Sequence changes in a minibinder designed against a Treponema protein

The target was a polymerase nucleotidyl transferase domain-containing protein from Treponema, possibly a single domain of it.

Target sequence: MVELSKWGSIMINKEIFEIRDRFLEAVKPQKIILFGSYAKNSFTEDSDYDFYLIMPDDTKNVLHSAQKAYLSLIDMDTKPVDIVVNTAAVFEKRSKMPTLERLVAQDGVVIYE

Starting binder sequence: MMAEQVVRFAEEIRRAYRRRRRPVRVEFYRRGDTYVLIFEVRDDDGRDRVDVIVITQDPEGTVRIRFRTYDEAELRLLRERLQ

In silico complex, binder last:
């Protein structure tokens, strides 16, 4: 019930999938996870979109990847967006500790893999 | 190194704005590992707005970029709080 409701709300929101596609074009992430209020179906009209971009482990410059992801949205008229980026190895390590990555792993919805 | 990358990032943002918006005033703030970029723009319709971009990178390299747009009234309140 809760999982079906969560997916249904995400599937209706075409803006989330446009953002996903822009990220895919800009930075070639390994995985994209939607987290926060939209992933938990607790969003309001004022809620941000929250995305975690998992980059391949051979990524040389995570900051540059995050910057390219932001720039891919600059001409888009969208709600506030929170973009979080690291590599798969770091995400896996941090998901086992009391970190943002653990919350993302627990509550997030994979929208690209 | 991060500061230099963020400065180049701010220039890329400024260049992207010129396609749709009038020239931009840029304010740059650094507090530890946090950078705040504030872009004042005038839209093609003559409205003023402010884009605020907050960039952090933690010791394990995780980068977070948050951004939000403020209108004129929100900008006035923001400036009063920064005074």
């Amino acid at each position: 019930m809760v999982e079906l409701s969560k997916w249904g709300s995400i599937m209706i929101n075409k803006e989330i999938f446009e953002i996903r596609d822009r990220f895919l074009e800009a930075v070639k992430p390994q995985k994209i996870i939607l987290f926060g209020s939209y992933a938990k179906n607790s969003f309001t009209e004022d809620s941000d979109y929250d995305f975690y971009l998992i980059m391949p482990d051979d990524t040389k410059n995570v900051l540059h990847s995050a910057q390219k992801a932001y720039l891919s949205l600059i001409d888009m008229d969208t709600k506030p967006v929170d973009i979080v980026v690291n590599t798969a190895a770091v995400f896996e390590k941090r998901s086992k500790m009391p970190t943002l990555e653990r919350l993302v792993a627990q509550d997030g919805v994979v929208i690209y893999e | 190194m991060m500061a230099e990358q963020v400065v180049r990032f701010a220039e890329e943002i400024r260049r992207a704005y010129r396609r749709r918006r009038r020239p931009v005033r840029v304010e740059f703030y650094r507090r530890g590992d946090t950078y705040v970029l504030i872009f004042e723009v005038r839209d093609d319709d003559g409205r003023d707005r402010v884009d605020v971009i907050v960039i952090t990178q933690d010791p394990e390299g995780t980068v977070r970029i948050r951004f939000r747009t403020y209108d004129e009234a929100e900008l006035r309140l923001l400036r009063e709080r920064l005074q």

All structures and effects described here are computed predictions, untested by experiment.

Trial 1. The binder received phenylalanine in place of Arg20, which lay against target Asp75, and glutamine in place of loop residue Glu60, which formed salt bridges with target Lys93 and Arg94. Predicted binding was essentially unaltered, and the starting design remained the incumbent. Phe20 still met Asp75, while Gln60 lost the salt bridges but kept a backbone hydrogen bond to target Asn86. Those charge pairs appeared dispensable, unless the two changes offset each other.

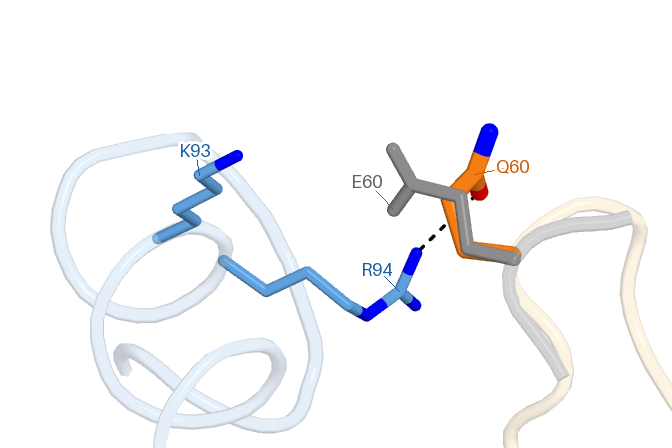
Glutamine in place of binder Glu60 near target Lys93 and Arg94, with the old side chain gray, the new one orange and target residues blue. Throughout, dashed lines are the polar contacts of just the one model drawn; a bond that most other predictions lack is treated as absent in the text.

Trial 2. Valine was put in place of Ile13, which contacted target Tyr70 and Ile74 from the binder's first helix. Relative to the incumbent, this seemed to leave modelled complex formation unaffected, and it was not kept. Valine reached both residues, so the extra carbon of isoleucine probably contributed little.

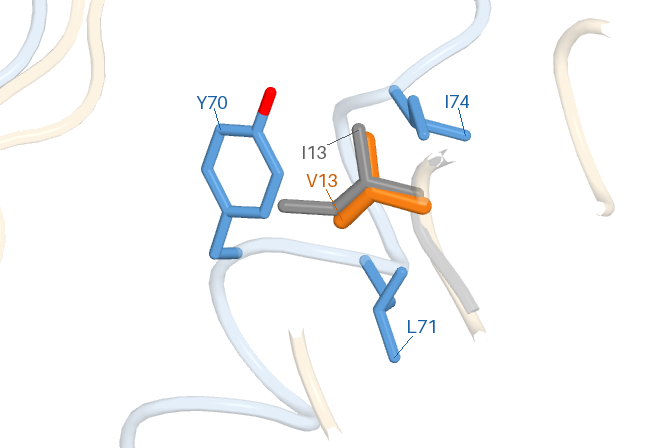
Valine in place of binder Ile13, with target Tyr70, Leu71 and Ile74.

Trial 3. Tyrosine was put in place of Val63, on the binder's fourth strand, which nestled against target Val62, Leu63 and Ala66 and paired its backbone with target Val85. The modelled complex formed far less readily, and the incumbent stood. Tyrosine retained only Leu63, the pairing with Val85 was lost, and the binder shifted, drawing its Phe9 off target Tyr70. The ring was probably too large for the site.

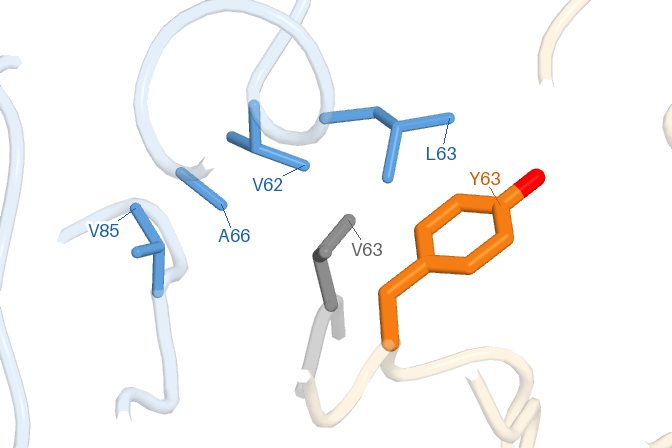
Tyrosine in place of binder Val63, with target Val62, Leu63, Ala66 and Val85.

Trial 4. The binder received isoleucine in place of Val6, which grazed target Gln67, and valine in place of Ile53, which touched target Tyr70 from the third strand. The model indicated about the same binding, and neither change was kept. Ile6 reached target Leu63 and Val53 still met Tyr70, so these conservative exchanges largely preserved the nonpolar surface.

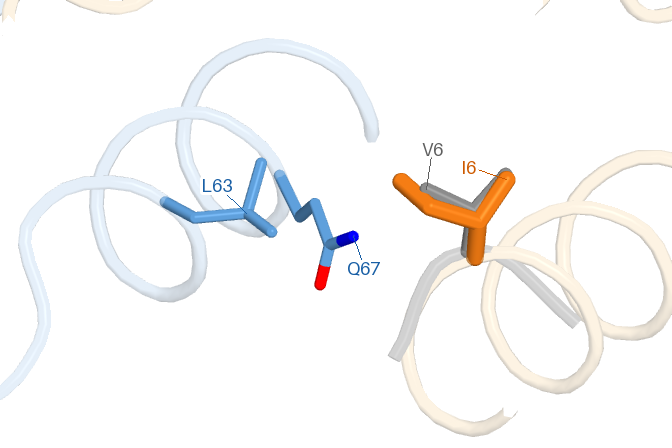
Isoleucine in place of binder Val6, with target Leu63 and Gln67.

Trial 5. Asparagine was put in place of Phe67, on the binder's fourth strand, which contacted target Tyr70, Leu73 and Val81 and paired its backbone with Val81. This was predicted to favor complex formation, and the variant became the incumbent. Asn67 kept the pairing, lay against target Tyr70 and Pro80, and added a side-chain hydrogen bond to the Val81 backbone. Satisfying a polar group at the target's strand edge plausibly outweighed the lost hydrophobic contacts.

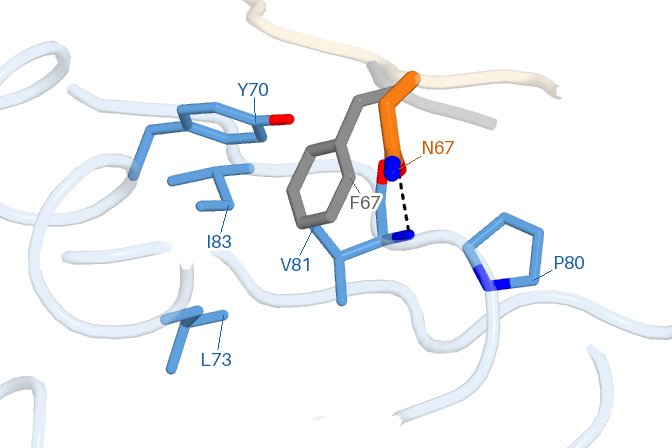
Asparagine in place of binder Phe67, with target Tyr70, Leu73, Pro80, Val81 and Ile83.

Trial 6. Tyrosine was put in place of binder Asn67, which hydrogen-bonded to target Val81 through both backbone and side chain. The modelled complex formed less readily, so asparagine stayed. Tyr67 touched target Tyr70 and Pro80 but lost the bonds to Val81, suggesting that a compact amide suited this edge better than either aromatic residue.

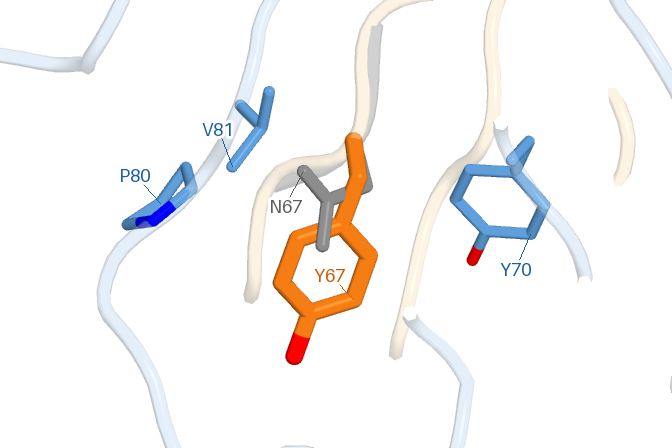
Tyrosine in place of binder Asn67, with target Tyr70, Pro80 and Val81.

Trial 7. The binder received valine in place of Ile53, which touched target Tyr70, and asparagine in place of Asp71, a loop residue without steady target contact. Predicted binding improved, and both changes passed into the new incumbent. Val53 still met Tyr70 and Asn71 found no stable partner, so the contacts did not explain the gain. Valine had also appeared in the neutral trial 4, but neither change was tested alone.

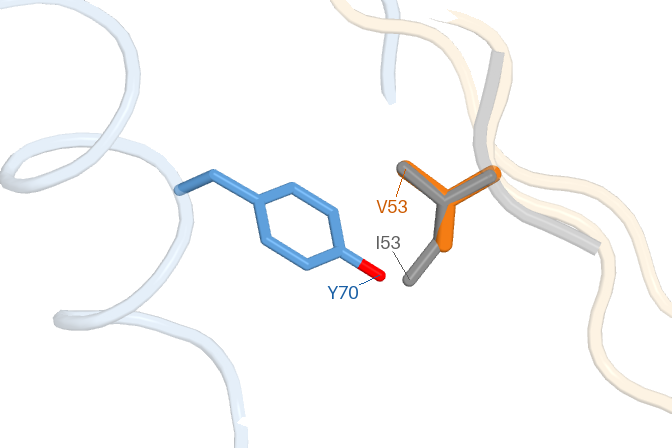
Valine in place of binder Ile53, with target Tyr70.

Trial 8. The binder received leucine in place of Ala16, a helix residue resting on target Ile74, and leucine in place of Val24, which had no steady target contact. The pair seemed to disfavor complex formation in the model and was discarded. Leu16 still touched Ile74, and Leu24 gained no partner. Added bulk may have crowded the interface or the binder's own fold, but the contacts identified no cause.

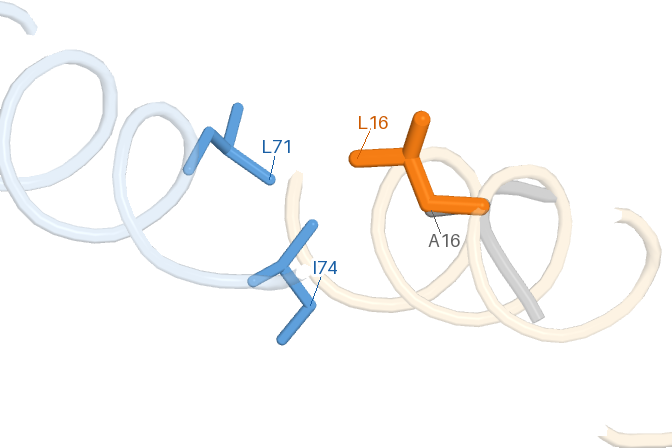
Leucine in place of binder Ala16, with target Leu71 and Ile74.

Trial 9. Isoleucine was put in place of Val54, a third-strand binder residue making no lasting target contact. The modelled complex formed about as readily, and the incumbent stood. Ile54 likewise had no partner, consistent with a position outside the interface. Elsewhere, binder Ile13 regained target Ile74 while binder Arg20 left target Asp75.

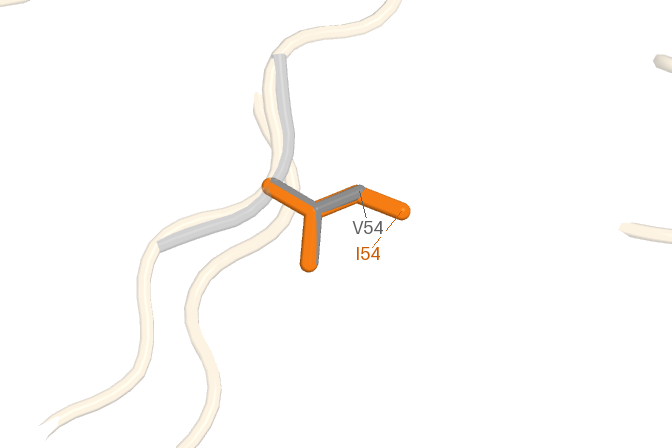
Isoleucine in place of binder Val54, with no target residue close enough to be drawn.

Trial 10. Glutamine was put in place of Arg20, which met target Asp75 from the binder's first helix. Computed binding was effectively unchanged, and arginine was retained. Gln20 only brushed Asp75. Together with trial 1, this suggested that the position needed no positive charge despite its acidic neighbor.

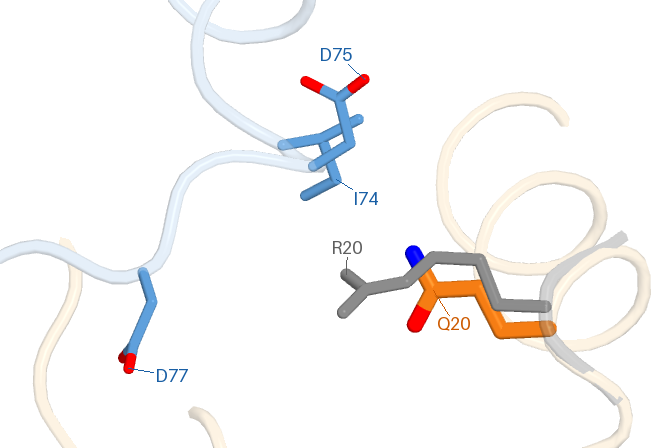
Glutamine in place of binder Arg20, with target Ile74, Asp75 and Asp77.

Trial 11. Arginine was put in place of binder Val63, which sat against target Val62, Leu63 and Ala66. This was predicted to disfavor complex formation strongly and was rejected. Arg63 kept the backbone pairing with target Val85 but lost Ala66, and binder Glu60 lost its bonds to target Asn86 and Lys93. As with tyrosine, a larger, more polar side chain apparently fitted this small hydrophobic site poorly.

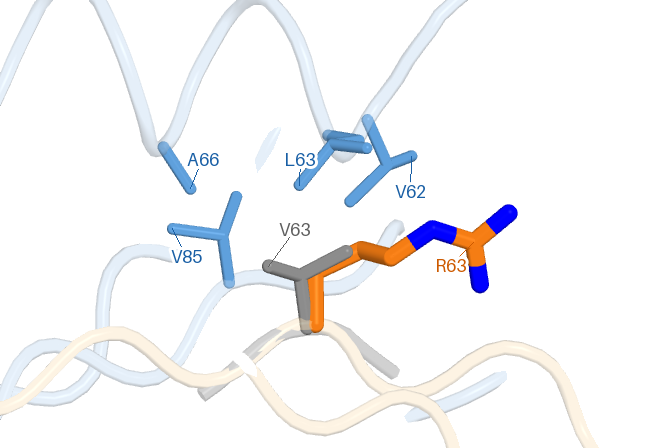
Arginine in place of binder Val63, with target Val62, Leu63, Ala66 and Val85.

Trial 12. The binder received serine in place of Arg66, which lay against target Asp82, and alanine in place of Arg81, a second-helix residue without steady target contact. The modelled complex formed about as readily, and neither change was kept. Ser66 still touched Asp82. Arg66 had formed no salt bridge there, which may explain why its charge seemed expendable.

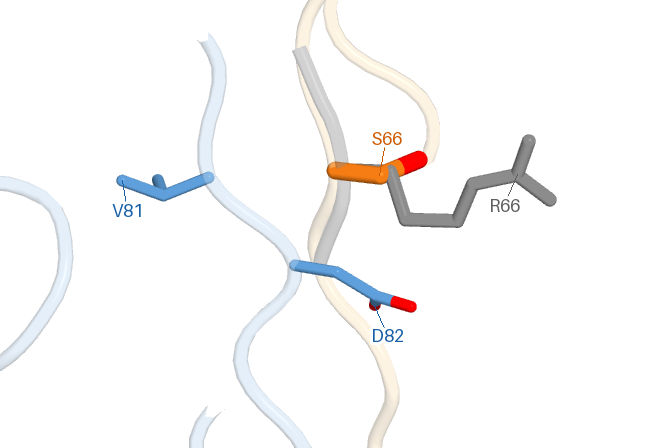
Serine in place of binder Arg66, with target Val81 and Asp82.

Trial 13. Tyrosine was put in place of Phe9, which pressed against target Gln67, Tyr70 and Leu71 from the binder's first helix. Predicted binding was severely impaired, so phenylalanine stayed. Tyr9 retained only Gln67, and the more distant hydrogen bond from binder Thr62 to target Glu101 disappeared. The added hydroxyl probably could not be accommodated in this close, largely nonpolar contact.

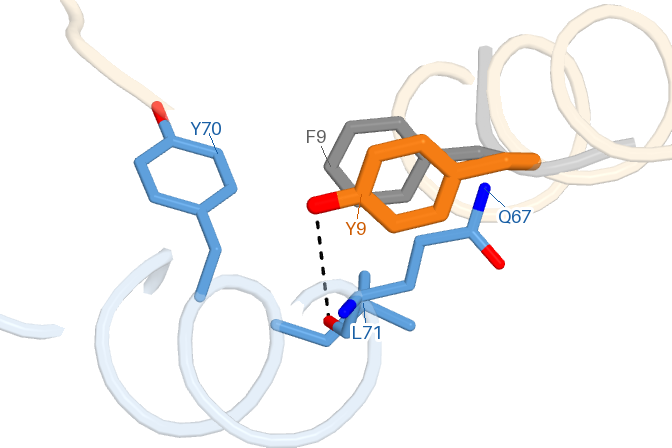
Tyrosine in place of binder Phe9, with target Gln67, Tyr70 and Leu71.

Trial 14. The binder received isoleucine in place of Thr69, on the fourth strand, and alanine in place of Leu75, in the second helix; neither original residue steadily touched the target. Modelled complex formation seemed unaffected, and the incumbent stood. The new residues also lacked partners, which probably explained the tolerance. Binder Asn67 regained target Pro80, and binder Thr62 lost its bond to target Glu101, without evident net effect.

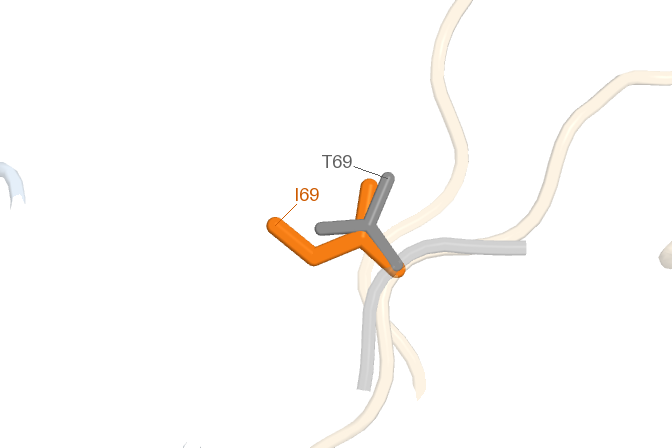
Isoleucine in place of binder Thr69, with no target residue near enough to be drawn.

Trial 15. Glutamate was put in place of Tyr17, a binder helix residue in marginal contact with target Ile74. The modelled complex formed less readily, and the change was dropped. Glu17 was equally marginal, and binder Arg20 left target Asp75, as it had without penalty in trial 9. The contacts gave no clear explanation, although a negative charge near target Ile74 and Asp75 may have been unfavorable.

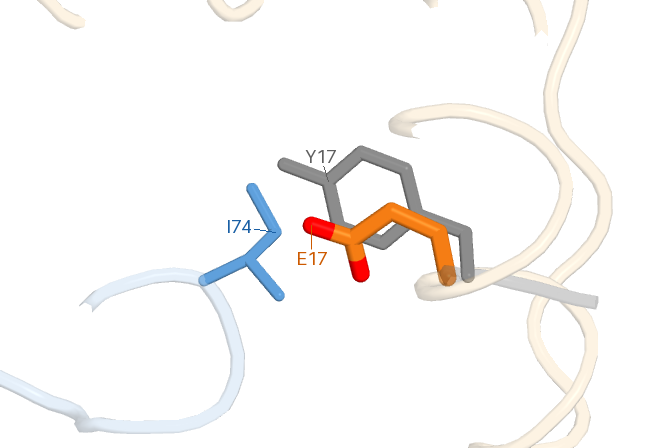
Glutamate in place of binder Tyr17, with target Ile74.

Trial 16. The binder received threonine in place of Ile65, which contacted target Ala66, Gln67 and Tyr70, and tyrosine in place of Asn67, which was bonded to target Val81. The model indicated greatly impaired binding, and both were discarded. Thr65 kept Tyr70 and its backbone pairing with target Ile83 but lost Ala66 and Gln67, while Tyr67 again lost Val81. The decline exceeded that in trial 6, hinting that the smaller, polar threonine added a cost, though it was never tested alone.

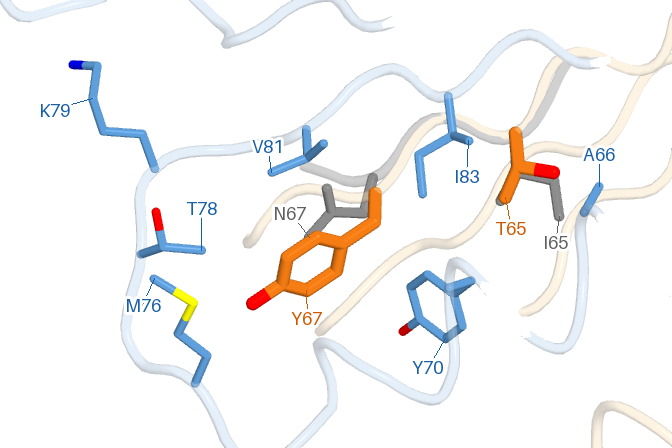
Threonine in place of binder Ile65 and tyrosine in place of binder Asn67, with target residues including Ala66, Tyr70, Val81 and Ile83.

Trial 17. Tryptophan was put in place of Arg64, on the binder's fourth strand, which lay against target Val84 and formed a salt bridge with target Asp82. This was predicted to disfavor complex formation, and arginine stayed. Trp64 touched target Val84 and Leu100, but the salt bridge vanished, as did the backbone pairing of binder Asn67 with target Val81. The new hydrophobic contact apparently did not compensate.

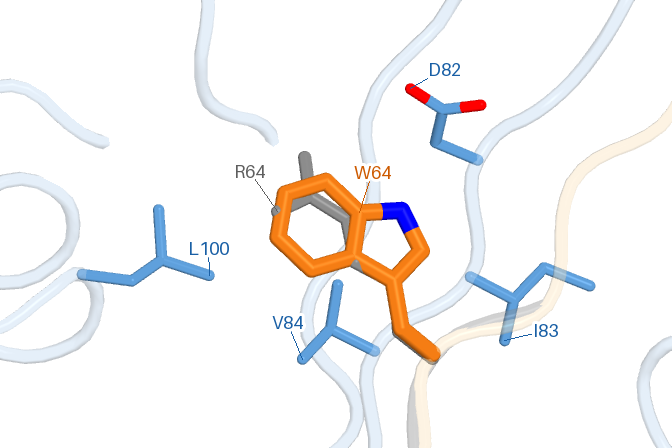
Tryptophan in place of binder Arg64, with target Asp82, Ile83, Val84 and Leu100.

Trial 18. The binder received methionine in place of Gly61, which skimmed target Val62, Val85 and Asn86, and asparagine in place of Thr62, which hydrogen-bonded to target Asn86 and Glu101. The modelled complex formed far less readily, and the incumbent stood. Met61 made only slight contacts, and Asn62 kept the bond to Glu101 but not to Asn86. Salt bridges from binder Asp58 to target Arg94 and from binder Glu60 to target Lys93 also broke. The start of the fourth strand was probably distorted, though by which change was unresolved.

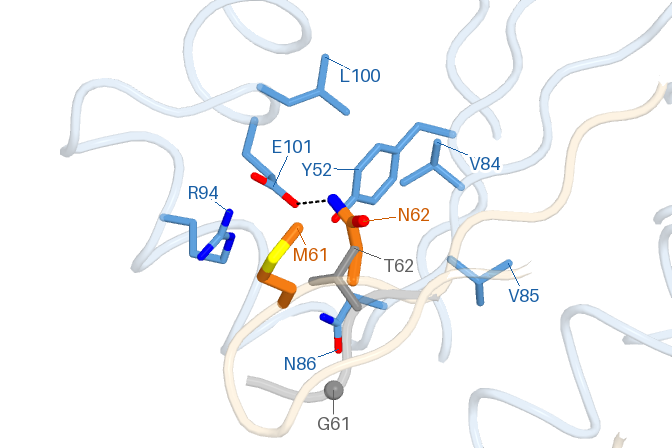
Methionine in place of binder Gly61 and asparagine in place of binder Thr62, with target residues including Val84, Asn86, Arg94 and Glu101.

The best design overall came from trial 7 and differed from the start by Val53, Asn67 and Asn71. It was predicted to bind better than the starting design, with a confidently modelled interface.

Final binder sequence: MMAEQVVRFAEEIRRAYRRRRRPVRVEFYRRGDTYVLIFEVRDDDGRDRVDVVVITQDPEGTVRIRNRTYNEAELRLLRERLQ

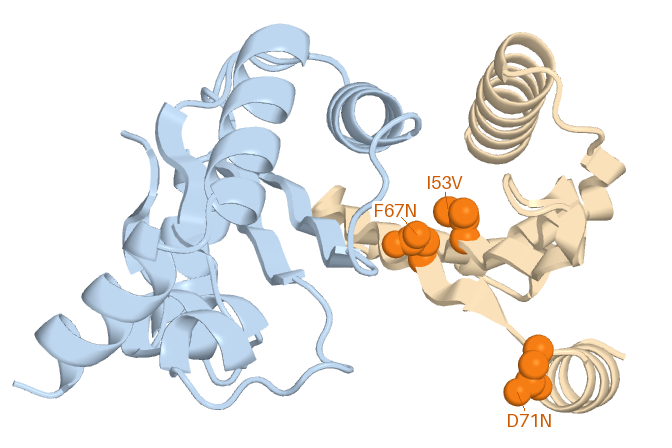
The final complex, with the target pale blue, the binder pale orange and side chains differing from the start as orange spheres.

The predictions favored a binder strand paired with target Val81, Ile83 and Val85, beside a helix covering the target surface from Leu63 to Ile74. On the binder strand, they favored a small hydrophobic residue at 63, arginine at 64 facing target Asp82, probably isoleucine at 65, and asparagine at 67 bonded to the target backbone. On the binder helix, they favored phenylalanine at 9 against target Tyr70 and Leu71. Binder positions 13, 20 and 54 tolerated the changes tried singly, and 60 and 66 appeared tolerant in combinations. The predictions argued against large residues at binder position 63, tyrosine at 9, aromatic rings at 64 or 67, glutamate at 17, paired leucines at 16 and 24, and replacing Gly61 and Thr62 together.